Edits to a nanobody against a Halohasta TlpA family protein disulfide reductase

This site on the TlpA family protein disulfide reductase from Halohasta asks a binder to handle two kinds of surface at once. One is a loop of mostly small residues, offering backbone groups but little hydrophobic bulk. Around it lie acidic side chains interspersed with arginines, so a charge that suits one patch may be repelled by the next.

The target sequence is: MNRRRLLAGLAGVGVVGGGWAASSGWAADDGAIDDTPTAEFTVETIDAPGSSAGTLTVPGNRPMLVDFVSVGCEVCSDSMPALTEFQETRRESLRFVSLSTDPVGFSVEQSSLREWWADHDGAWPLGVDSQLSVANRLDVSSVPTAVVIDSEGQIRGRTSGRKSIEKLDSLVEPVL

The starting nanobody is: EVQLVESGGGLVQAGGSLRLSCVASGITISNSAMAWYRQPPGNERDWVATITREKTYYADSVKGRFTVSRDNAKNTLYLQMNSLEPEDTATYYCWDNKADIWGQGTLVTVSS

In silico complex, binder last:
Amino acid sequence: MNRRRLLAGLAGVGVVGGGWAASSGWAADDGAIDDTPTAEFTVETIDAPGSSAGTLTVPGNRPMLVDFVSVGCEVCSDSMPALTEFQETRRESLRFVSLSTDPVGFSVEQSSLREWWADHDGAWPLGVDSQLSVANRLDVSSVPTAVVIDSEGQIRGRTSGRKSIEKLDSLVEPVL
Amino acid sequence: EVQLVESGGGLVQAGGSLRLSCVASGITISNSAMAWYRQPPGNERDWVATITREKTYYADSVKGRFTVSRDNAKNTLYLQMNSLEPEDTATYYCWDNKADIWGQGTLVTVSS
């Protein structure tokens, strides 16, 4: 035990360990106006319920909700019912992608991510961000976090922590 | 050995129906999430439908026309395809989420 890093080493949850609690990053709705890059980028997707392996352009030609999750994250699991219901009601006006921050291909098997997705009723594109490059690009430092990007690539909102339909409605209002 | 074998593909006129079967061996499908994918000629593979222990999910392009089901006693996954259209022409693949294995595919051709 190199140190326990004491507390984290003994009671830590999986790889939620960006060292941060699920809500430790920045507060939700810290401002709709954001100066982050507007360039398009791609994410890698995997075969899973609602998802085909390949690449997905963010944001493409419609507003997009980008959701960041981890299989070891209890708050992520607890938030999936709200996300699933929300996705069903908004899928025609808003694109969805969830990105795992798990180290897939190293300490987490892709099959574990796919099983987690199926177990929690995920049914939209699912990708991996194992190197955290997309999370870093979108200034995401904790899971679960959802980021809304308009069709021009501007970040219009963020929310961290447990999701509810009310939080998600507030999050996407600027791009509706 | 673990294996998925699709059958039931063929040529059908637009507006027609087909039922695809996927027989699993070497695994028990009763608690697996399983899916159908399809690959149209010259295009990438697309997700079609998923069945879990409790729910079914469908791509928008097939919702209302296709029904995924399974018969645990026969260890078989089904895809009932109704109101077929030419854009449904593809090789259809069965996939088991847990084992990450694919069948060999069965070709469906929908003539206009």

All structures and binding outcomes described here are computed, not measured. Residues are numbered sequentially along each chain rather than by an antibody scheme, and every edit is to the binder.

In the starting design, binder framework residues Y37, R45, W47 and W102 hold the target loop from D47 to S52. In CDR3, W95, N97 and D100 gather around target R114. In CDR2, T50 rests on target P49, while K55 and Y57 meet target D121. Binder D60 pairs with target R91, which also has the like charge of binder K63 nearby.

Trial 1 makes N97R/D100T, and computed binding falls sharply. Binder N97 starts with hydrogen bonds to both the side chain and backbone of target R114, and binder D100 forms a salt bridge with that arginine. The variant has no reliable pose, but removing an acid and adding a positive charge here plausibly turns attraction into repulsion.

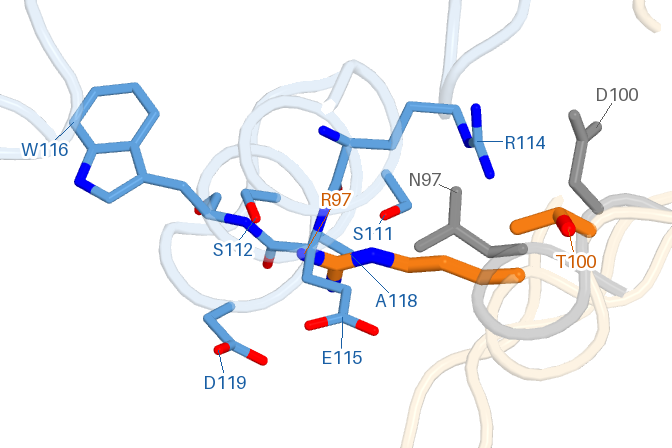
N97R/D100T is overlaid on the earlier pose near target R114, E115 and A118, with old side chains gray, new ones orange and target residues blue. Here and below, any dashes link polar atoms that lie close in one sampled model; the description keeps to bonds found in a majority of the models.

Trial 2, N97Y/K98V, is predicted to be very damaging. Binder K98 only grazes target S111, R114 and E115, so replacing the closely engaged N97 with a bulky ring seems the likelier cause. The model cannot place the variant with confidence, and the two effects cannot be separated.

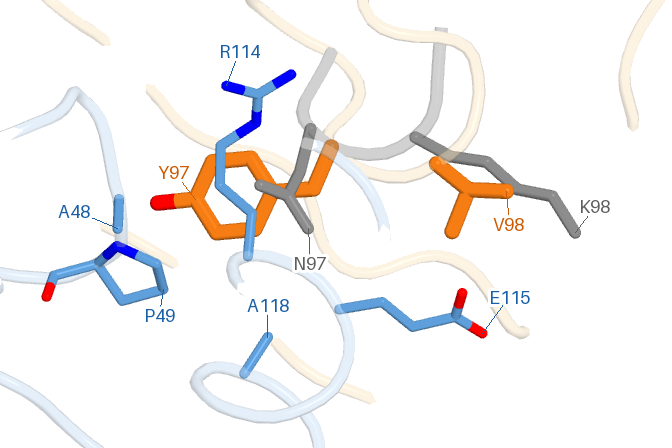
N97Y/K98V is shown with target P49, R114, E115 and A118.

With K55R/N97W, trial 3 is far less likely to bind, by the model. Arginine keeps the charge that binder K55 uses to pair with target D121, whereas tryptophan cannot copy the compact amide that N97 presents to target R114. That suggests trouble in CDR3, though no dependable structure emerges to confirm it.

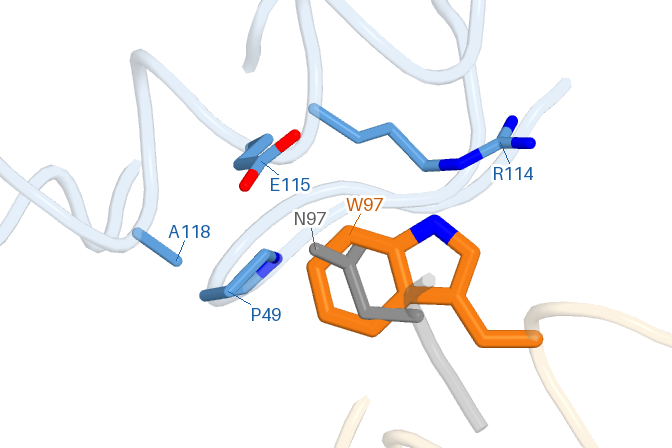
N97W is shown among target P49, R114, E115 and A118.

Trial 4 combines N97Y/D100Q and is far inferior by the score. Glutamine can form hydrogen bonds but lacks the charge for the salt bridge to target R114. The new contacts are uncertain, but both edits probably disturb the hold on that arginine.

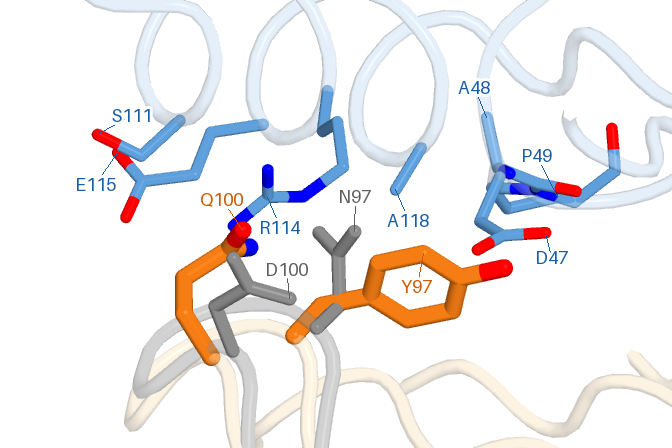
N97Y/D100Q is laid onto the earlier pose beside target D47, P49 and R114.

In trial 5, T52A/Y57N sends computed binding steeply down. Binder T52 only brushes target A118, while binder Y57 hydrogen bonds to target D121 and lies against it and A123. Shortening both side chains may give up those contacts without replacing them, although the resulting pose is too uncertain to tell.

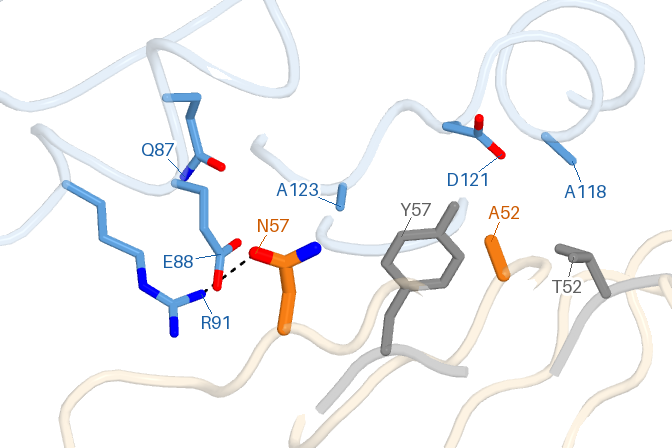
T52A/Y57N is shown with target R91, A118, D121 and A123.

Trial 6 introduces N97E/D100E, which is predicted to be severely damaging. Two acids might seem a good match for target R114, yet the model finds no convincing arrangement. Each side chain is a carbon longer than the one it replaces, suggesting that reach and hydrogen bond geometry matter alongside charge.

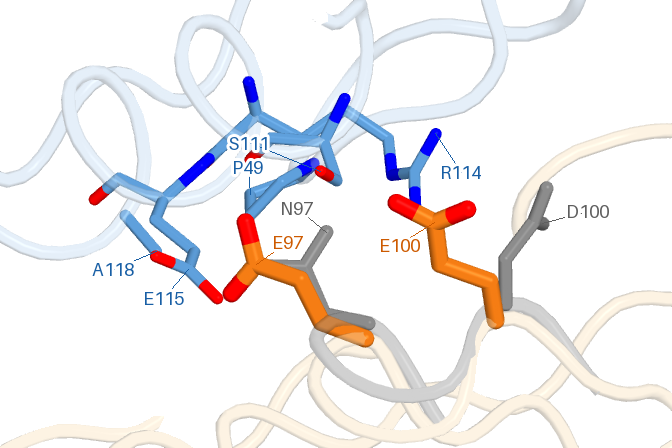
N97E/D100E is superimposed on the earlier pose near target R114, E115 and A118.

Trial 7, T52V/D100W, is much less likely to bind, by the model. Valine removes a hydroxyl near target A118, and tryptophan replaces the acidic partner of target R114 with a large neutral ring. Aromatic rings can stack on arginine, but no trustworthy pose supports that here.

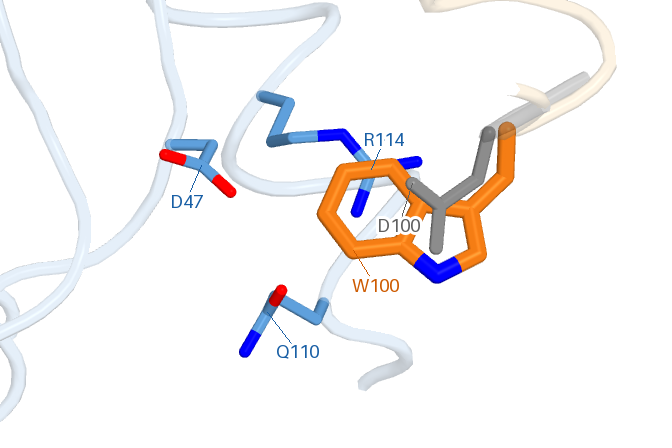
D100W is laid onto the earlier pose with target D47, Q110 and R114.

Trial 8 makes T52S/Y57V, and computed binding goes down. Binder V57 still lies against target A123 but loses the tyrosine's hydrogen bond and packing with target D121. Binder S52 only skims target A118 and D119. A new hydrogen bond from the backbone of binder R45 to target S52 apparently does not make up the loss.

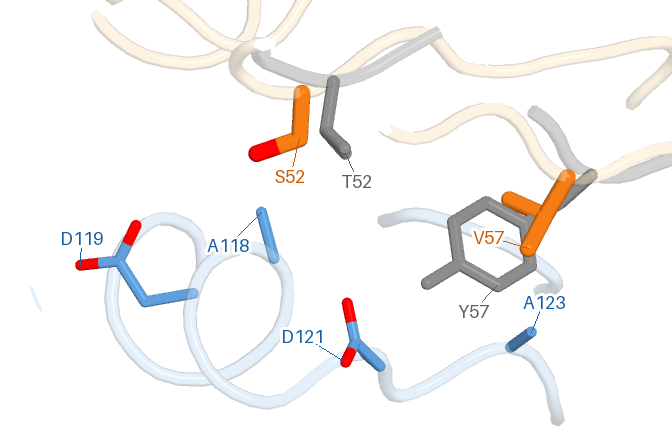
T52S/Y57V is shown beside target A118, D119, D121 and A123.

Trial 9, N97Q/K98Y, is greatly inferior by the score. Glutamine keeps the amide that binder N97 offers target R114 but carries it farther out, and tyrosine replaces a lightly engaged lysine. The variant's placement is unresolved. The extra length may spoil the fit, though the change at binder position 98 could also contribute.

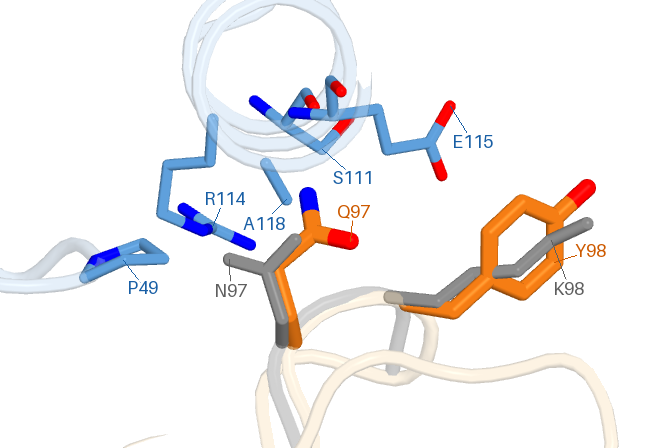
N97Q/K98Y is overlaid on the earlier pose near target S111, R114 and E115.

In trial 10, K55R/Y57F is predicted to be damaging. Both edits are conservative, but both alter partners of target D121: arginine reshapes the charged group, and phenylalanine lacks the hydrogen bonding hydroxyl. Without a reliable pose, a poorer fit to that aspartate is only an inference. The starting design remains the best design so far.

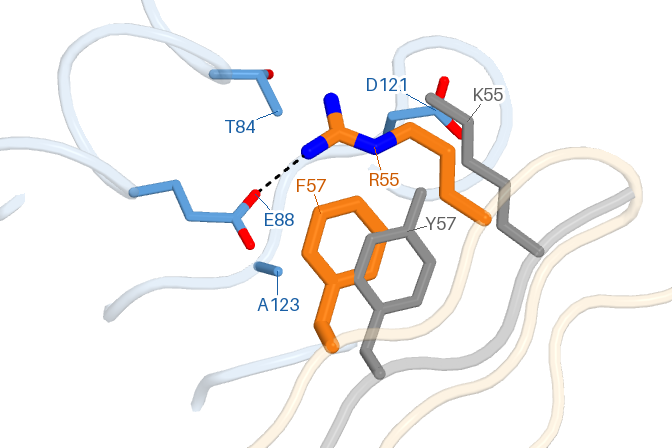
K55R/Y57F is shown with target T84, E88, D121 and A123.

Trial 11 makes Y57S/Y58T, and computed binding rises sharply. Binder S57 gives up the tyrosine's hold on target D121 and makes only glancing contact with target E88, R91 and A123. However, the backbone of binder T58 now hydrogen bonds to target R91, which the old Y58 hardly reached. Elsewhere, binder T50 gains a hydrogen bond to the backbone of target G50, binder T52 gains one to target D121, and binder K63 forms a salt bridge with target E92. Removing two large rings may let this stretch settle into a better polar fit, though neither edit can be credited alone. Both are carried forward.

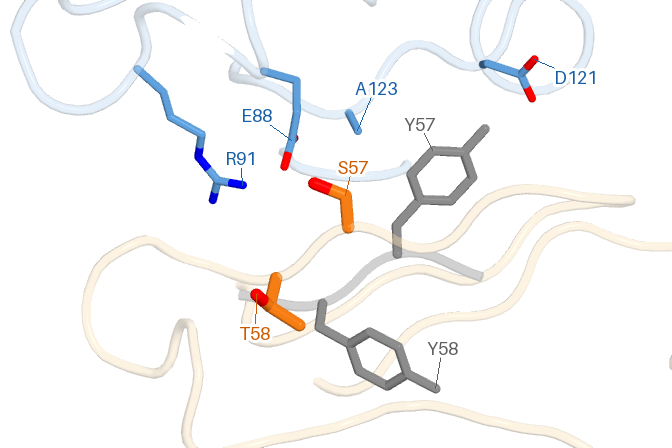
Y57S/Y58T is shown with target E88, R91, D121 and A123.

Trial 12 adds S57G/N97S and is far inferior by the score to this new best design so far. Binder N97 here touches target P49 as well as bonding to target R114, and serine may be too short to do the same. Glycine could also loosen the binder backbone near target R91. The model gives no firm pose to distinguish these explanations.

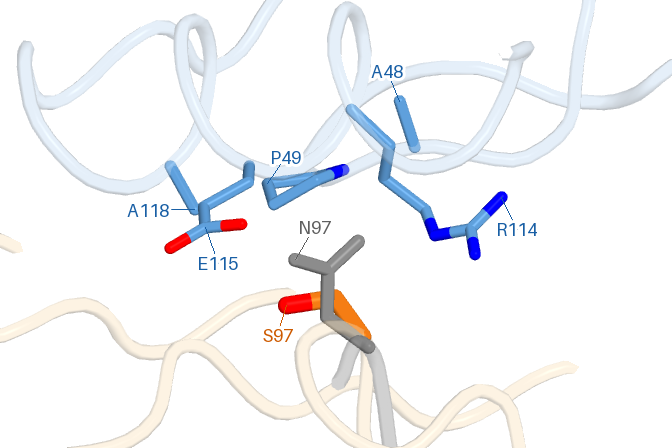
N97S is shown near target A48, P49, R114 and A118.

Trial 13, T50L/D100T, is predicted to be highly damaging. Leucine adds bulk where binder T50 fits against target P49 and bonds to the target G50 backbone, while threonine at binder position 100 cannot keep the salt bridge to target R114. Either could explain why the variant finds no settled position.

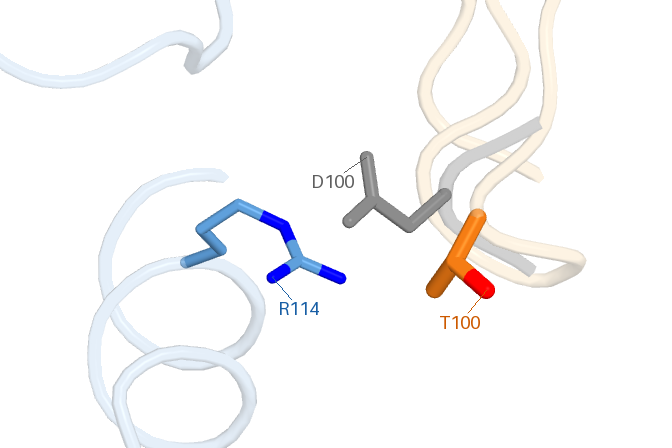
D100T is superimposed on the earlier pose beside target R114.

With T50N/A59S, trial 14 is more likely to bind, by the model. Binder N50 keeps the threonine's contacts with target P49 and G50, and binder S59, like the alanine, only brushes target R91. These local contacts do not explain the gain. Farther away, binder D46 gains a hydrogen bond to target S52 and binder Y37 regains packing against target D47, although binder E54 comes near the like charge of target D121. This becomes the best design so far.

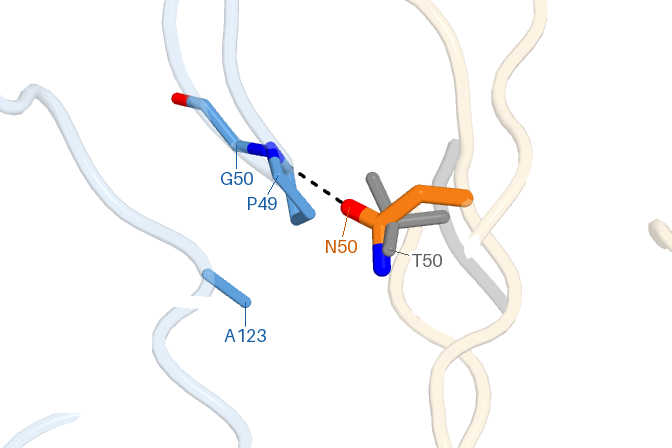
T50N is shown with target P49, G50 and A123.

In trial 15, R53H/W95Y takes computed binding far down. Binder R53 has only slight contact with target D119, but binder W95 spans target D47, A48, P49 and R114, linking loop and helix. A smaller ring probably cannot cover the same surface, though the paired edit and an uncertain pose leave that unproven.

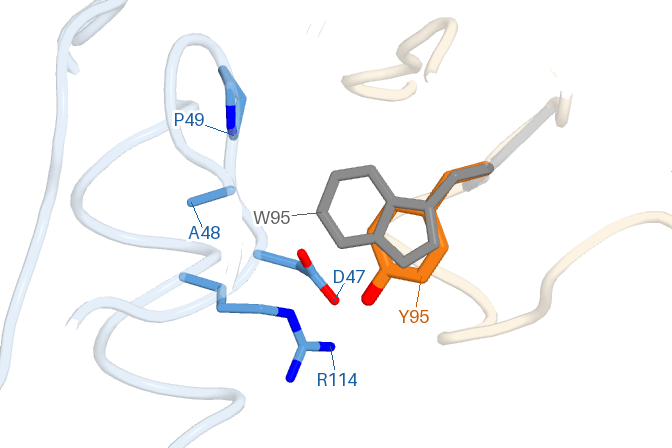
W95Y is laid onto the earlier pose among target D47, A48, P49 and R114.

Trial 16, N50V/T52N, is predicted to be advantageous. Binder V50 stays against target P49 but cannot hydrogen bond to the target G50 backbone. Binder W47 now bonds to that backbone and also rests on target S51. Binder N52 trades the threonine's contacts with target P49 and D121 for a hydrogen bond to the backbone of target A118. Binder S57 gains a hydrogen bond to target R91, and binder E54 no longer crowds target D121, although binder N97 loses some contact with target R114. A compact nonpolar group plausibly suits the proline ring, while the longer amide reaches the helix. Both edits are kept.

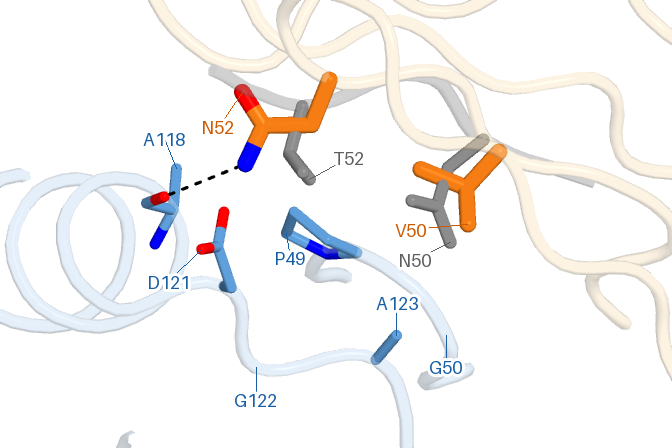
N50V/T52N is shown with target P49, G50, A118 and D121.

Trial 17 makes S57N/D100N and is inferior by the score. Binder N57 lies against target A123 instead of bonding to target R91. Binder N100 still rests on target R114 but has no salt bridge. Binder N97 recovers a hydrogen bond to that arginine's backbone, while binder Y37 loses packing on target D47. The lost polar links to both arginines probably account for the decline.

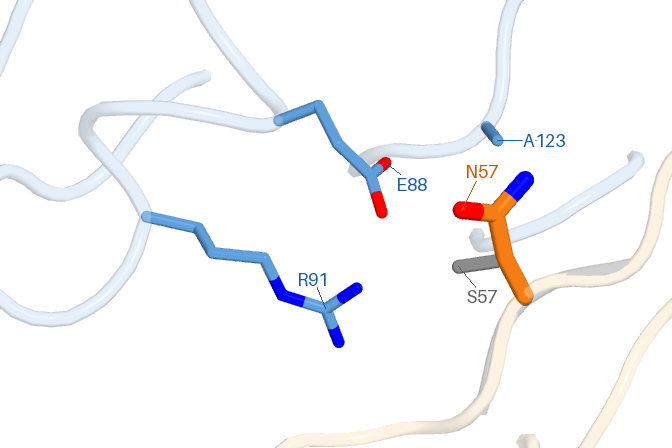
S57N is shown beside target E88, R91 and A123.

The best design overall comes from trial 16 and differs from the start by T50V/T52N/Y57S/Y58T/A59S. Its computed binding is far better than that of the starting design, and its interface is predicted with confidence.

Its sequence is: EVQLVESGGGLVQAGGSLRLSCVASGITISNSAMAWYRQPPGNERDWVAVINREKTSTSDSVKGRFTVSRDNAKNTLYLQMNSLEPEDTATYYCWDNKADIWGQGTLVTVSS

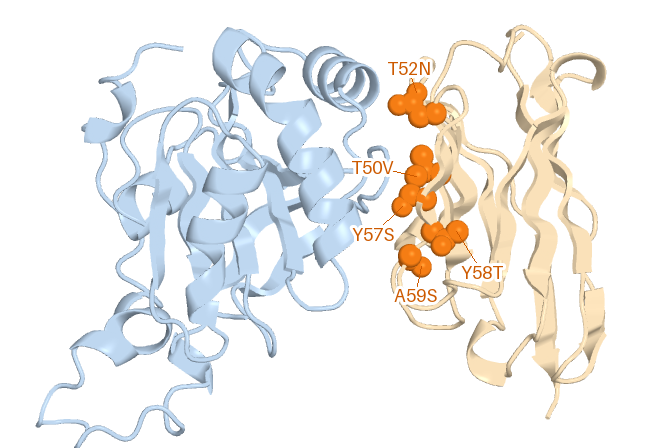
The whole final complex has the target in pale blue and the binder in pale orange, with side chains that differ from the start as orange spheres.

For this target, the predictions favor a binder that covers the small-residue loop with aromatic side chains and meets the flanking arginines with short polar or acidic ones. Binder Y37, W47 and W102 cover target D47 to S52, supported by binder R45 and D46, although no trial edits these positions. Around target R114, the favored binder set is a broad ring at W95, a short amide at N97 and a short acid at D100. Every variant that changes one of them is predicted to bind less well, always in company with a second edit.

In CDR2, the predictions favor compact, nonpolar V50 against target P49 together with the amide of N52 at the target A118 backbone, and small hydroxyl residues at binder positions 57 to 59 beside target R91. Salt bridges complete the modelled interface, joining binder R53, K55, D60 and K63 to target D121, E88, R91 and E92, respectively. The changes to avoid, by the model, are resizing binder N97, neutralizing or lengthening binder D100, shrinking binder W95, and restoring the pair of tyrosines at binder positions 57 and 58.